User: What is the target, and where is its binding site?

Reply: It is an SsgA family sporulation and cell division regulator from Streptomyces. The site is an arginine-rich surface spanning helix, strands and loops.

User: Here is the target sequence: MSSVSALIVVRLDATTGQVPLLARFSYDSGAPYEVQAAFFDGPSVLARWHFDRQMLAEGLHRPVGEGDVAFRPRQGSGAGELRVDLRGGCSGPHGQAVLFVEARALAAFLEQTYTVVRAGDEFLDLDKLLEEFLAR

And the starting antibody Fv: VH: QVQLQESGPGLVKPSQTLSLTCSFSGFSLSTRDVGVGWIRQPSGKGLEWLAHIFHDDEKLSNPSLKSRLTISKDTSKNQVSLKITSVTAADTAVYFCAHLEVFSGKFDYWGQGTLVTVSS VL: DIQMTQSTSSLSASVGDRVTITCRASQSINKFLNWYQQKPGKAVKLLIYYTSKLQSGVPSRFSGSGSGTDYTLTISSLQQEDFATYFCQQFYSSRLTFGQGTKLEIK

This is the structural model for those sequences.
């Protein structure tokens, strides 16, 4: 199994303005469809979210959404940002949150994940896992 | 029943600001993942997307026109407004507003359109 | 920006004909494509979304297909009310673009 991670500063859209948070984005070839993001307040983990890798990549250039998560490219100053809309889950913070992620940093992380498992090759890992299960 | 209707000045002189209003019913811009967009069509030509605004006030504009466009909404009045500054004859067109489903990128309900002519 | 090209600007056909209208994107758009119908004096109508999904209230004689850069709208048996202009539109990018249209006329 191979893994990659990146620390990215994101901005939370709070009532008093945008607040910087540190986020750890992680990818593991054992779960090839998912990206995990852990959001921190100092040493404490505020929340963990699982995102579909393909949706994150698509969200960099068009609106994408399903269930509790939506991604939209944000038009504005500079190189651009990804807007992330989060709805609260049973195990996470209740309510809604809006985050802004620098598009270049996220794209660089995603590029690394595609060196571990190429786009479209995710099902090959599932076949290998099934073969191991059946050999038991 | 979703309905949209454009209103505008009909005739505008060059260099002036074109102001358009979209009034709609049968939906609300308080509804998540909904937007209203503006599309124009010069006579005998194709359709050109101009801008749209979402329920949460996020906006996107056609980059070729971005510096001249302002889009805004009044959710309580079910209205969306578009302004185009410094108009020229190239801005003569029929202007449409349309309901946008954000994630499918589809304009599923359109107004009838309003003609705006830029002429000295 | 992604250019959408409808190479045929005008098409003549008779009632009952099978008609195919084509649309080509300047890059792959992964089936993120919609089709619209415009008649003079009428509001523009969405027909097909995401390449092949039929919008509610649209007759089943309309269908869409395609992948990558090449997409088609097909009318299986042309009706009197189908004489109109047809536009494709991509939503692969948030910078939405339309084809220039194909006018379908009575022969």
């Amino acid at each position: 199994m191979s893994s990659v991670s990146a620390l990215i500063v994101v901005r939370l859209d709070a009532t008093t303005g945008q607040v910087p948070l540190l986020a750890r984005f992680s990818y593991d070839s054992g779960a090839p469809y998912e990206v995990q993001a852990a959001f921190f307040d100092g040493p404490s983990v505020l929340a963990r979210w699982h995102f579909d890798r393909q949706m994150l990549a698509e969200g960099l250039h068009r609106p994408v959404g399903e269930g509790d998560v939506a991604f939209r490219p944000r038009q504005g100053s500079g190189a651009g940002e990804l807007r992330v809309d989060l709805r609260g889950g049973c195990s996470g913070p209740h309510g809604q949150a809006v985050l802004f992620v620098e598009a270049r940093a996220l794209a660089a992380f995603l590029e690394q994940t595609y060196t571990v498992v190429r786009a479209g090759d995710e099902f090959l890992d599932l076949d290998k896992l099934l073969e191991e299960f059946l050999a038991r | 029943q979703v309905q949209l209707q454009e209103s505008g000045p009909g005739l505008v002189k060059p260099s002036q600001t074109l102001s358009l209003t979209c009034s709609f019913s049968g939906f609300s811009l308080s509804t998540r993942d909904v937007g209203v967009g503006w599309i124009r069509q010069p006579s005998g030509k194709g359709l050109e997307w101009l801008a749209h605004i979402f329920h949460d006030d996020e906006k996107l504009s056609n980059p070729s026109l971005k510096s001249r466009l302002t889009i805004s909404k009044d959710t309580s009045k079910n209205q969306v407004s578009l302004k185009i500054t410094s108009v020229t004859a190239a801005d003569t067109a029929v202007y449409f507003c349309a309901h946008l489903e954000v994630f499918s990128g589809k304009f599923d309900y359109w107004g009838q359109g309003t003609l705006v002519t830029v002429s000295s | 920006d992604i250019q959408m090209t409808q190479s045929t600007s005008s098409l003549s056909a008779s009632v009952g004909d099978r008609v195919t209208i084509t649309c080509r994107a300047s890059q792959s758009i992964n089936k993120f494509l919609n089709w619209y119908q415009q008649k003079p004096g009428k509001a523009v109508k969405l027909l097909i979304y995401y390449t092949s999904k039929l919008q509610s209230g649209v007759p089943s004689r309309f269908s869409g297909s395609g992948s990558g850069t090449d997409y088609t709208l097909t009318i299986s048996s042309l009706q009197q009310e189908d004489f109109a202009t047809y536009f494709c539109q991509q939503f692969y990018s948030s910078r939405l673009t339309f084809g220039q249209g194909t006018k379908l006329e009575i022969k």

How should I read the results?

Reply: Structures and outcomes alike are computed, not measured. HC and LC mark the binder's heavy and light chains, each numbered sequentially. Every candidate is built on and compared with the reference, the best design so far.

User: With valine in place of LC Phe91, is the candidate a stronger or weaker binder than the start?

Reply: Stronger, by prediction, so it becomes the reference. The start has no reliable placement on the target, whereas Val91 in CDR-L3 hydrogen-bonds through its backbone to target Arg62. The smaller side chain may let the loop settle there.

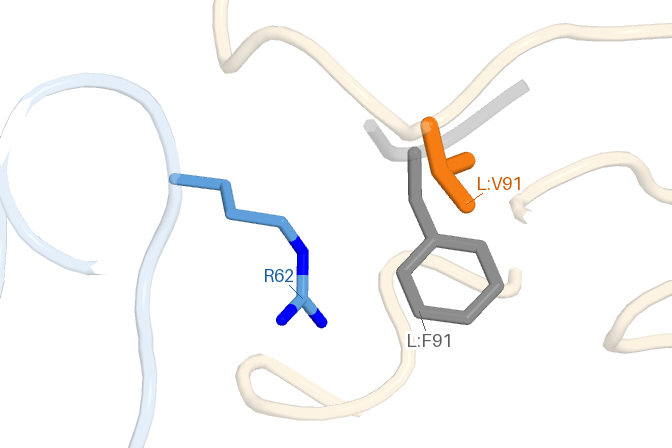
Valine in place of LC Phe91 beside target Arg62, with the old side chain gray, the new one orange and target residues blue. These views use one predicted model apiece and draw its polar contacts as dashes; only those that persist from model to model count as bonds in the text.

User: Is tyrosine in place of HC Asp56 a neutral change?

Reply: No, it is predicted to be very detrimental. Asp56 in CDR-H2 forms salt bridges with target Arg72 and Arg83. With tyrosine, no convincing complex emerges, probably because an uncharged ring cannot replace that pairing.

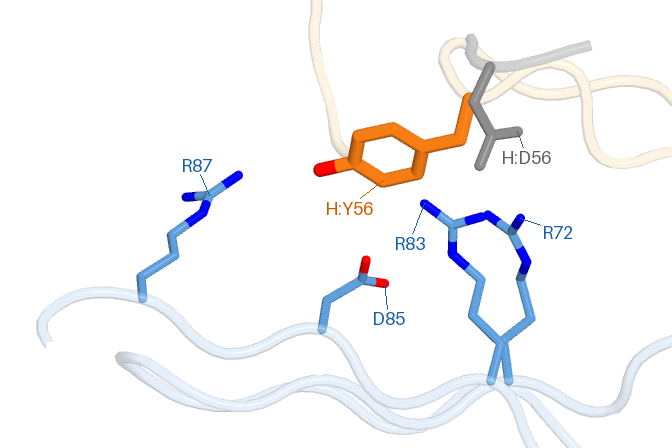
Tyrosine in place of HC Asp56, laid onto the reference pose, with target Arg72, Arg83, Asp85 and Arg87.

User: Do leucine in place of HC Phe103 and phenylalanine in place of HC Ser104 make a poorer binder?

Reply: Yes, a far poorer one in the model, with no dependable pose. In CDR-H3, Phe103 lies against target Pro63, Val64, Gly65 and Ala70, and its backbone bonds to target Arg62, which Ser104 only grazes. Either the lost ring or the added neighbouring bulk could be responsible.

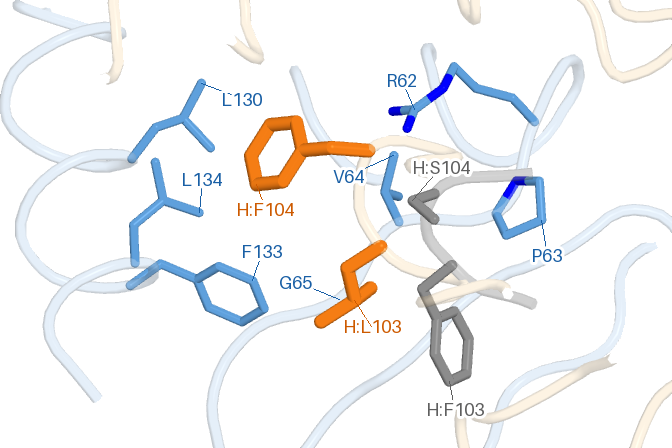
Leucine and phenylalanine in place of HC Phe103 and Ser104, near target Arg62 through Gly65.

User: Does phenylalanine in place of HC Leu60 improve binding?

Reply: No, predicted binding is much worse. Leu60 in CDR-H2 rests against target Gln75, while the candidate cannot be placed reliably. That contact alone does not explain so large a loss.

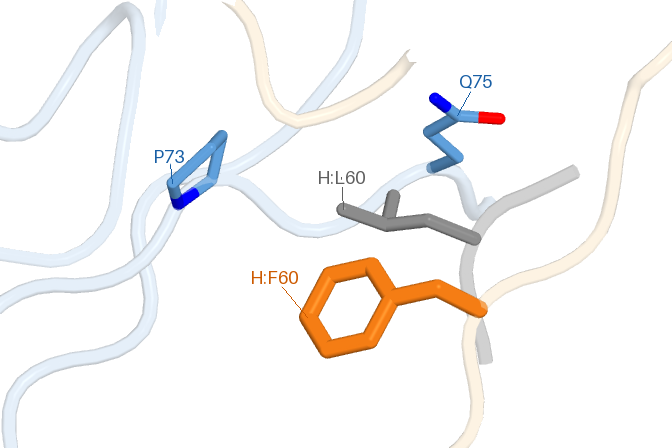
Phenylalanine in place of HC Leu60, with target Pro73 and Gln75.

User: How do phenylalanine in place of HC Val102 and tyrosine in place of LC Val91 alter recognition?

Reply: Modelled recognition worsens sharply. Val102 in CDR-H3 touches target Pro63, and Val91 bonds to target Arg62; with both enlarged, the pose becomes uncertain. Crowding is plausible, and fits the earlier phenylalanine at LC 91, but neither edit is isolated.

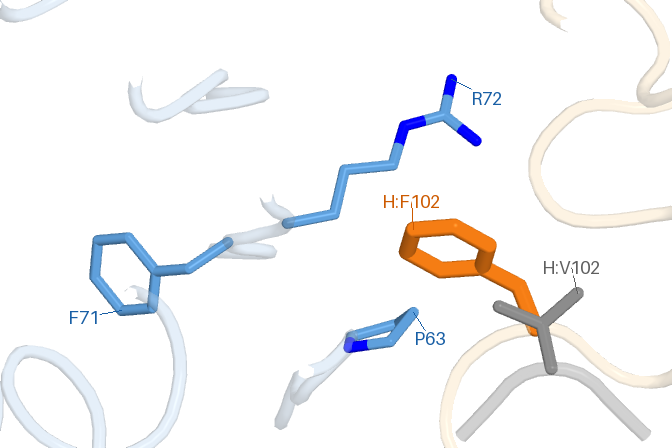
Phenylalanine in place of HC Val102, with target Pro63, Phe71 and Arg72.

User: Is tryptophan in place of HC His55 predicted to strengthen or weaken binding?

Reply: It is predicted to strengthen it, and the edit is kept. His55 in CDR-H2 makes no consistent contact, but tryptophan packs against target Arg72, whose flat charged group probably suits a broad ring. Elsewhere, HC Glu58 gains a salt bridge to target Arg83, HC Asp56 approaches the like-charged target Asp85, and HC Arg32 loses contact with target Gly67 and Ala70.

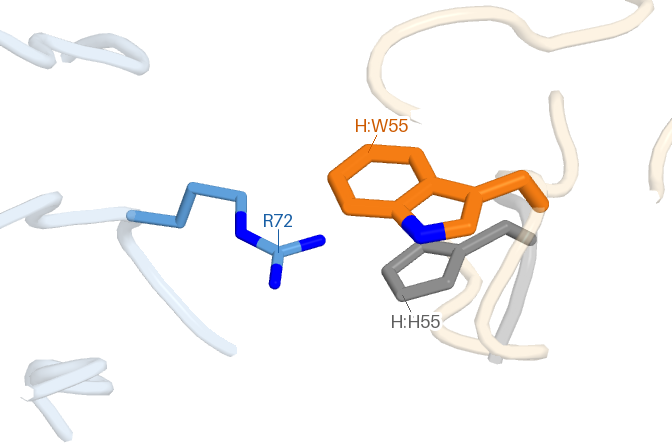
Tryptophan in place of HC His55, with target Arg72.

User: With tyrosine in place of LC Phe32 and histidine in place of LC Ser93, is the binder stronger or weaker?

Reply: Stronger as computed, making this the reference. In CDR-L1, tyrosine keeps phenylalanine's contact with target Arg62 and adds packing and a hydrogen bond to target Glu58, presumably using its hydroxyl. In CDR-L3, histidine rests on target His61, which serine hardly reaches. Either edit or both could supply the gain.

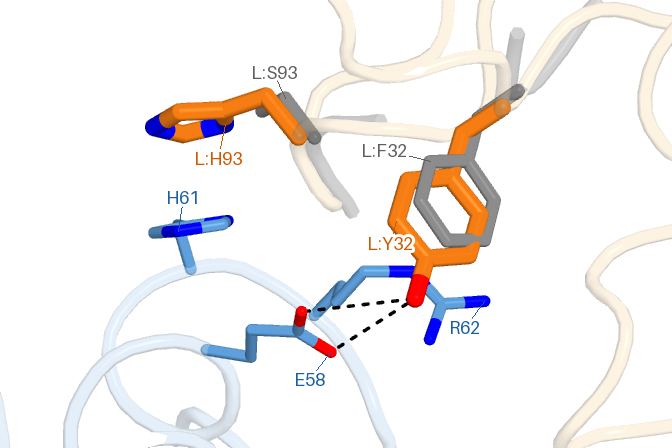
Tyrosine and histidine in place of LC Phe32 and Ser93, with target Glu58, His61 and Arg62.

User: Are tyrosine in place of HC Arg32 and threonine in place of LC Tyr92 neutral together?

Reply: No, they are very detrimental to predicted binding. In CDR-H1, tyrosine preserves contact with target Arg87 without arginine's like charge. But Tyr92 in CDR-L3 has packing and a backbone hydrogen bond with target His61, while threonine merely brushes that residue and Arg62. HC Glu58 also trades its salt bridge with target Arg74 for one with Arg72. Losing Tyr92 may outweigh any charge relief, though this pair cannot establish that.

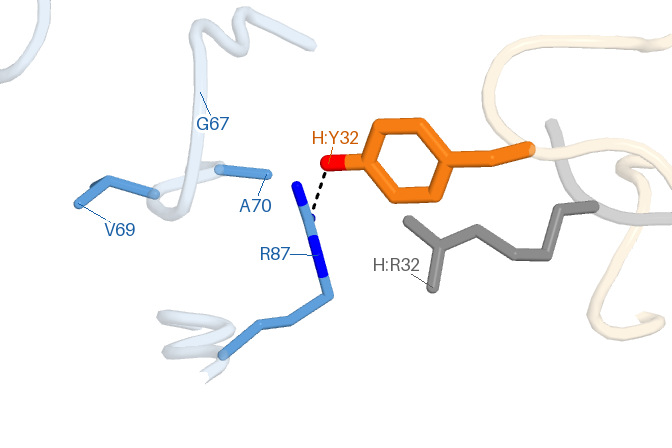
Tyrosine in place of HC Arg32, with target Gly67, Val69, Ala70 and Arg87.

User: Is a candidate with lysine in place of HC Phe103 and threonine in place of HC Ser104 a poorer binder?

Reply: Yes, it is expected to be far poorer, and has no trustworthy pose. Phe103 covers the patch around target Val64 and here reaches target Arg72, while Ser104 skims target Arg62. Lysine seems ill suited to a nonpolar patch flanked by arginines, although threonine may contribute.

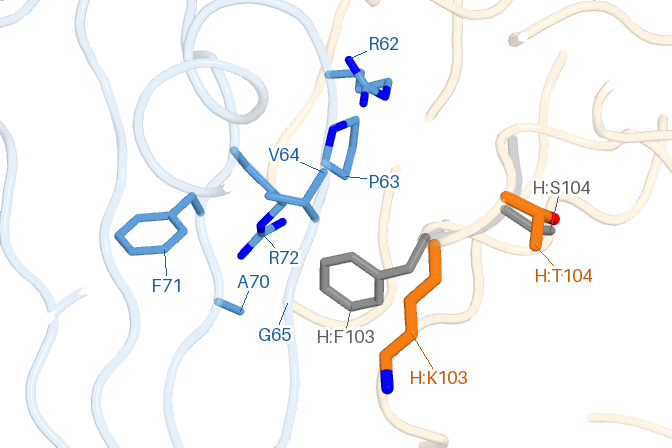
Lysine and threonine in place of HC Phe103 and Ser104, with target Arg62 through Gly65, Ala70 and Arg72.

User: Do tryptophans in place of HC Phe54 and HC Leu60 improve binding?

Reply: Yes, predicted binding improves, and both carry forward. Trp60 extends leucine's contact with target Gln75 to Pro73 and Arg74, and hydrogen-bonds to the Pro73 backbone. Its ring NH, which phenylalanine lacks, may explain why those aromatics fare differently. Trp54 in CDR-H2 gives up most of Phe54's contact with target Arg72, and HC Asp33 gains a salt bridge to target Arg87. The edits' separate contributions are unknown.

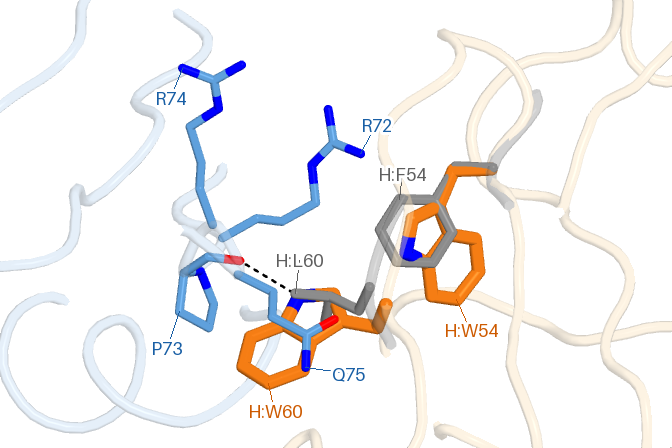
Tryptophans in place of HC Phe54 and Leu60, with target Arg72 through Gln75.

User: How does serine in place of HC Asp33 alter recognition?

Reply: Predicted recognition worsens greatly. Asp33 in CDR-H1 pairs with target Arg87, and with neutral serine the binder finds no settled position, suggesting that the charge matters.

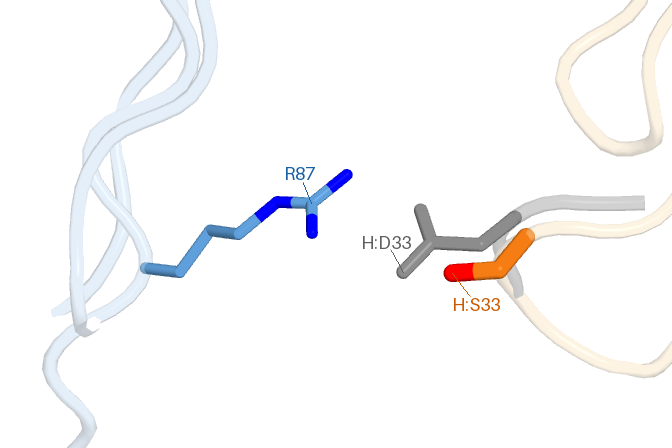
Serine in place of HC Asp33, laid onto the reference pose, with target Arg87.

User: Should tryptophan in place of HC Asp56 and asparagine in place of HC Trp60 strengthen or weaken binding?

Reply: They are predicted to weaken it severely, leaving no credible complex. Asp56's salt bridges to target Arg72 and Arg83 go, as does the ring covering target Pro73 through Gln75. Removing a like charge near target Asp85 apparently cannot compensate.

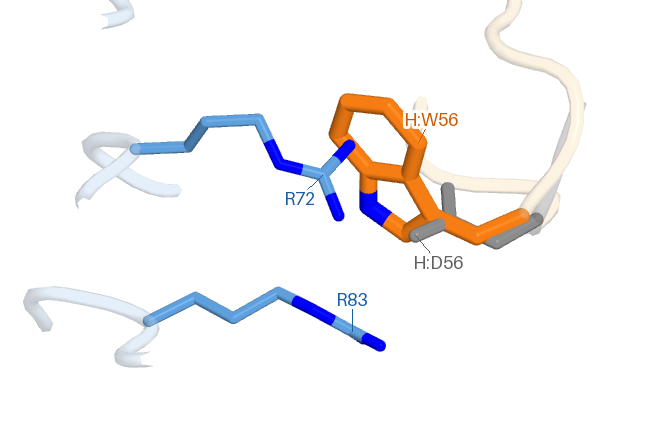
Tryptophan in place of HC Asp56, laid onto the reference pose, with target Arg72 and Arg83.

User: Does glycine in place of LC Tyr92 give a stronger binder or a weaker one?

Reply: A much weaker one, as modelled. Tyrosine's packing and backbone bond to target His61 give way to glancing contacts, and HC Glu58 loses its salt bridge to target Arg74. This echoes the threonine candidate, suggesting that the ring steadies the wider interface.

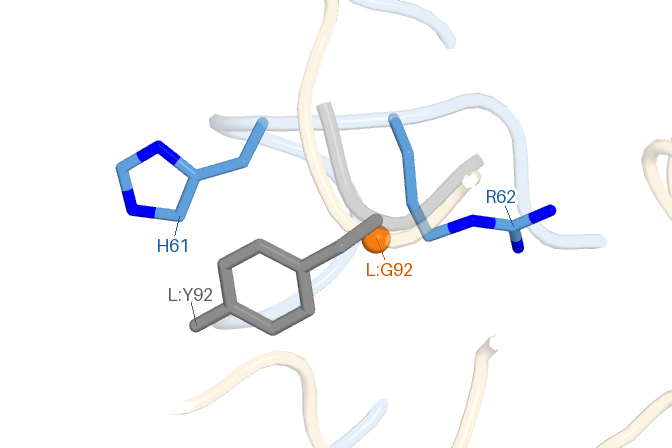
Glycine in place of LC Tyr92, with target His61 and Arg62.

User: Is tyrosine in place of LC Ser94 neutral?

Reply: No, computed binding suffers badly. Tyrosine keeps this CDR-L3 position's backbone-to-backbone bond with target His61 and packs against target His61 and Pro73. However, serine's additional bond to the His61 backbone disappears, and HC Glu58 stops packing against target Arg74. A small, well-placed hydroxyl seems worth more than bulk here.

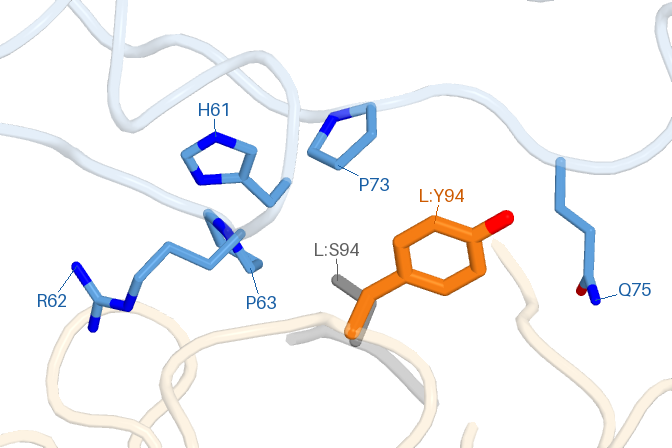
Tyrosine in place of LC Ser94, with target His61, Arg62, Pro63, Pro73 and Gln75.

User: Which design is best overall?

Reply: The one carrying HC Trp54, Trp55 and Trp60 with LC Tyr32, Val91 and His93. It has a confidently modelled interface and is predicted to bind far better than the start.

Its sequence is: VH: QVQLQESGPGLVKPSQTLSLTCSFSGFSLSTRDVGVGWIRQPSGKGLEWLAHIWWDDEKWSNPSLKSRLTISKDTSKNQVSLKITSVTAADTAVYFCAHLEVFSGKFDYWGQGTLVTVSS VL: DIQMTQSTSSLSASVGDRVTITCRASQSINKYLNWYQQKPGKAVKLLIYYTSKLQSGVPSRFSGSGSGTDYTLTISSLQQEDFATYFCQQVYHSRLTFGQGTKLEIK

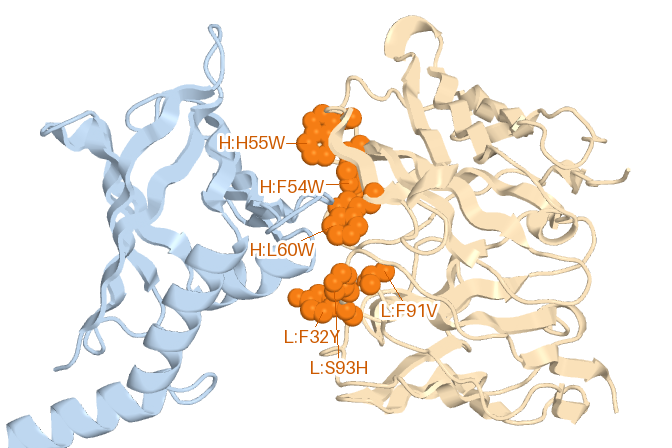
The final complex, with the target pale blue, the binder pale orange and side chains that differ from the start as orange spheres.

User: What does this target want from a binder?

Reply: The predictions favor acids facing its arginines: HC Asp33 at Arg87, HC Asp56 at Arg72 and Arg83, and HC Glu58 at Arg74 and Arg83. They also favor particular rings: HC Trp55 on target Arg72, HC Trp60 along target Pro73 through Gln75, HC Phe103 over the nonpolar patch, LC Tyr32 at target Glu58, and LC Tyr92 and His93 at target His61.

They favor keeping LC Val91, LC Ser94 and possibly HC Val102 small. They disfavor removing the acids at HC 33 and 56, placing phenylalanine at HC 60, stripping the ring from LC 92 or probably HC 103, and trading serine's hydrogen bond at LC 94 for bulk.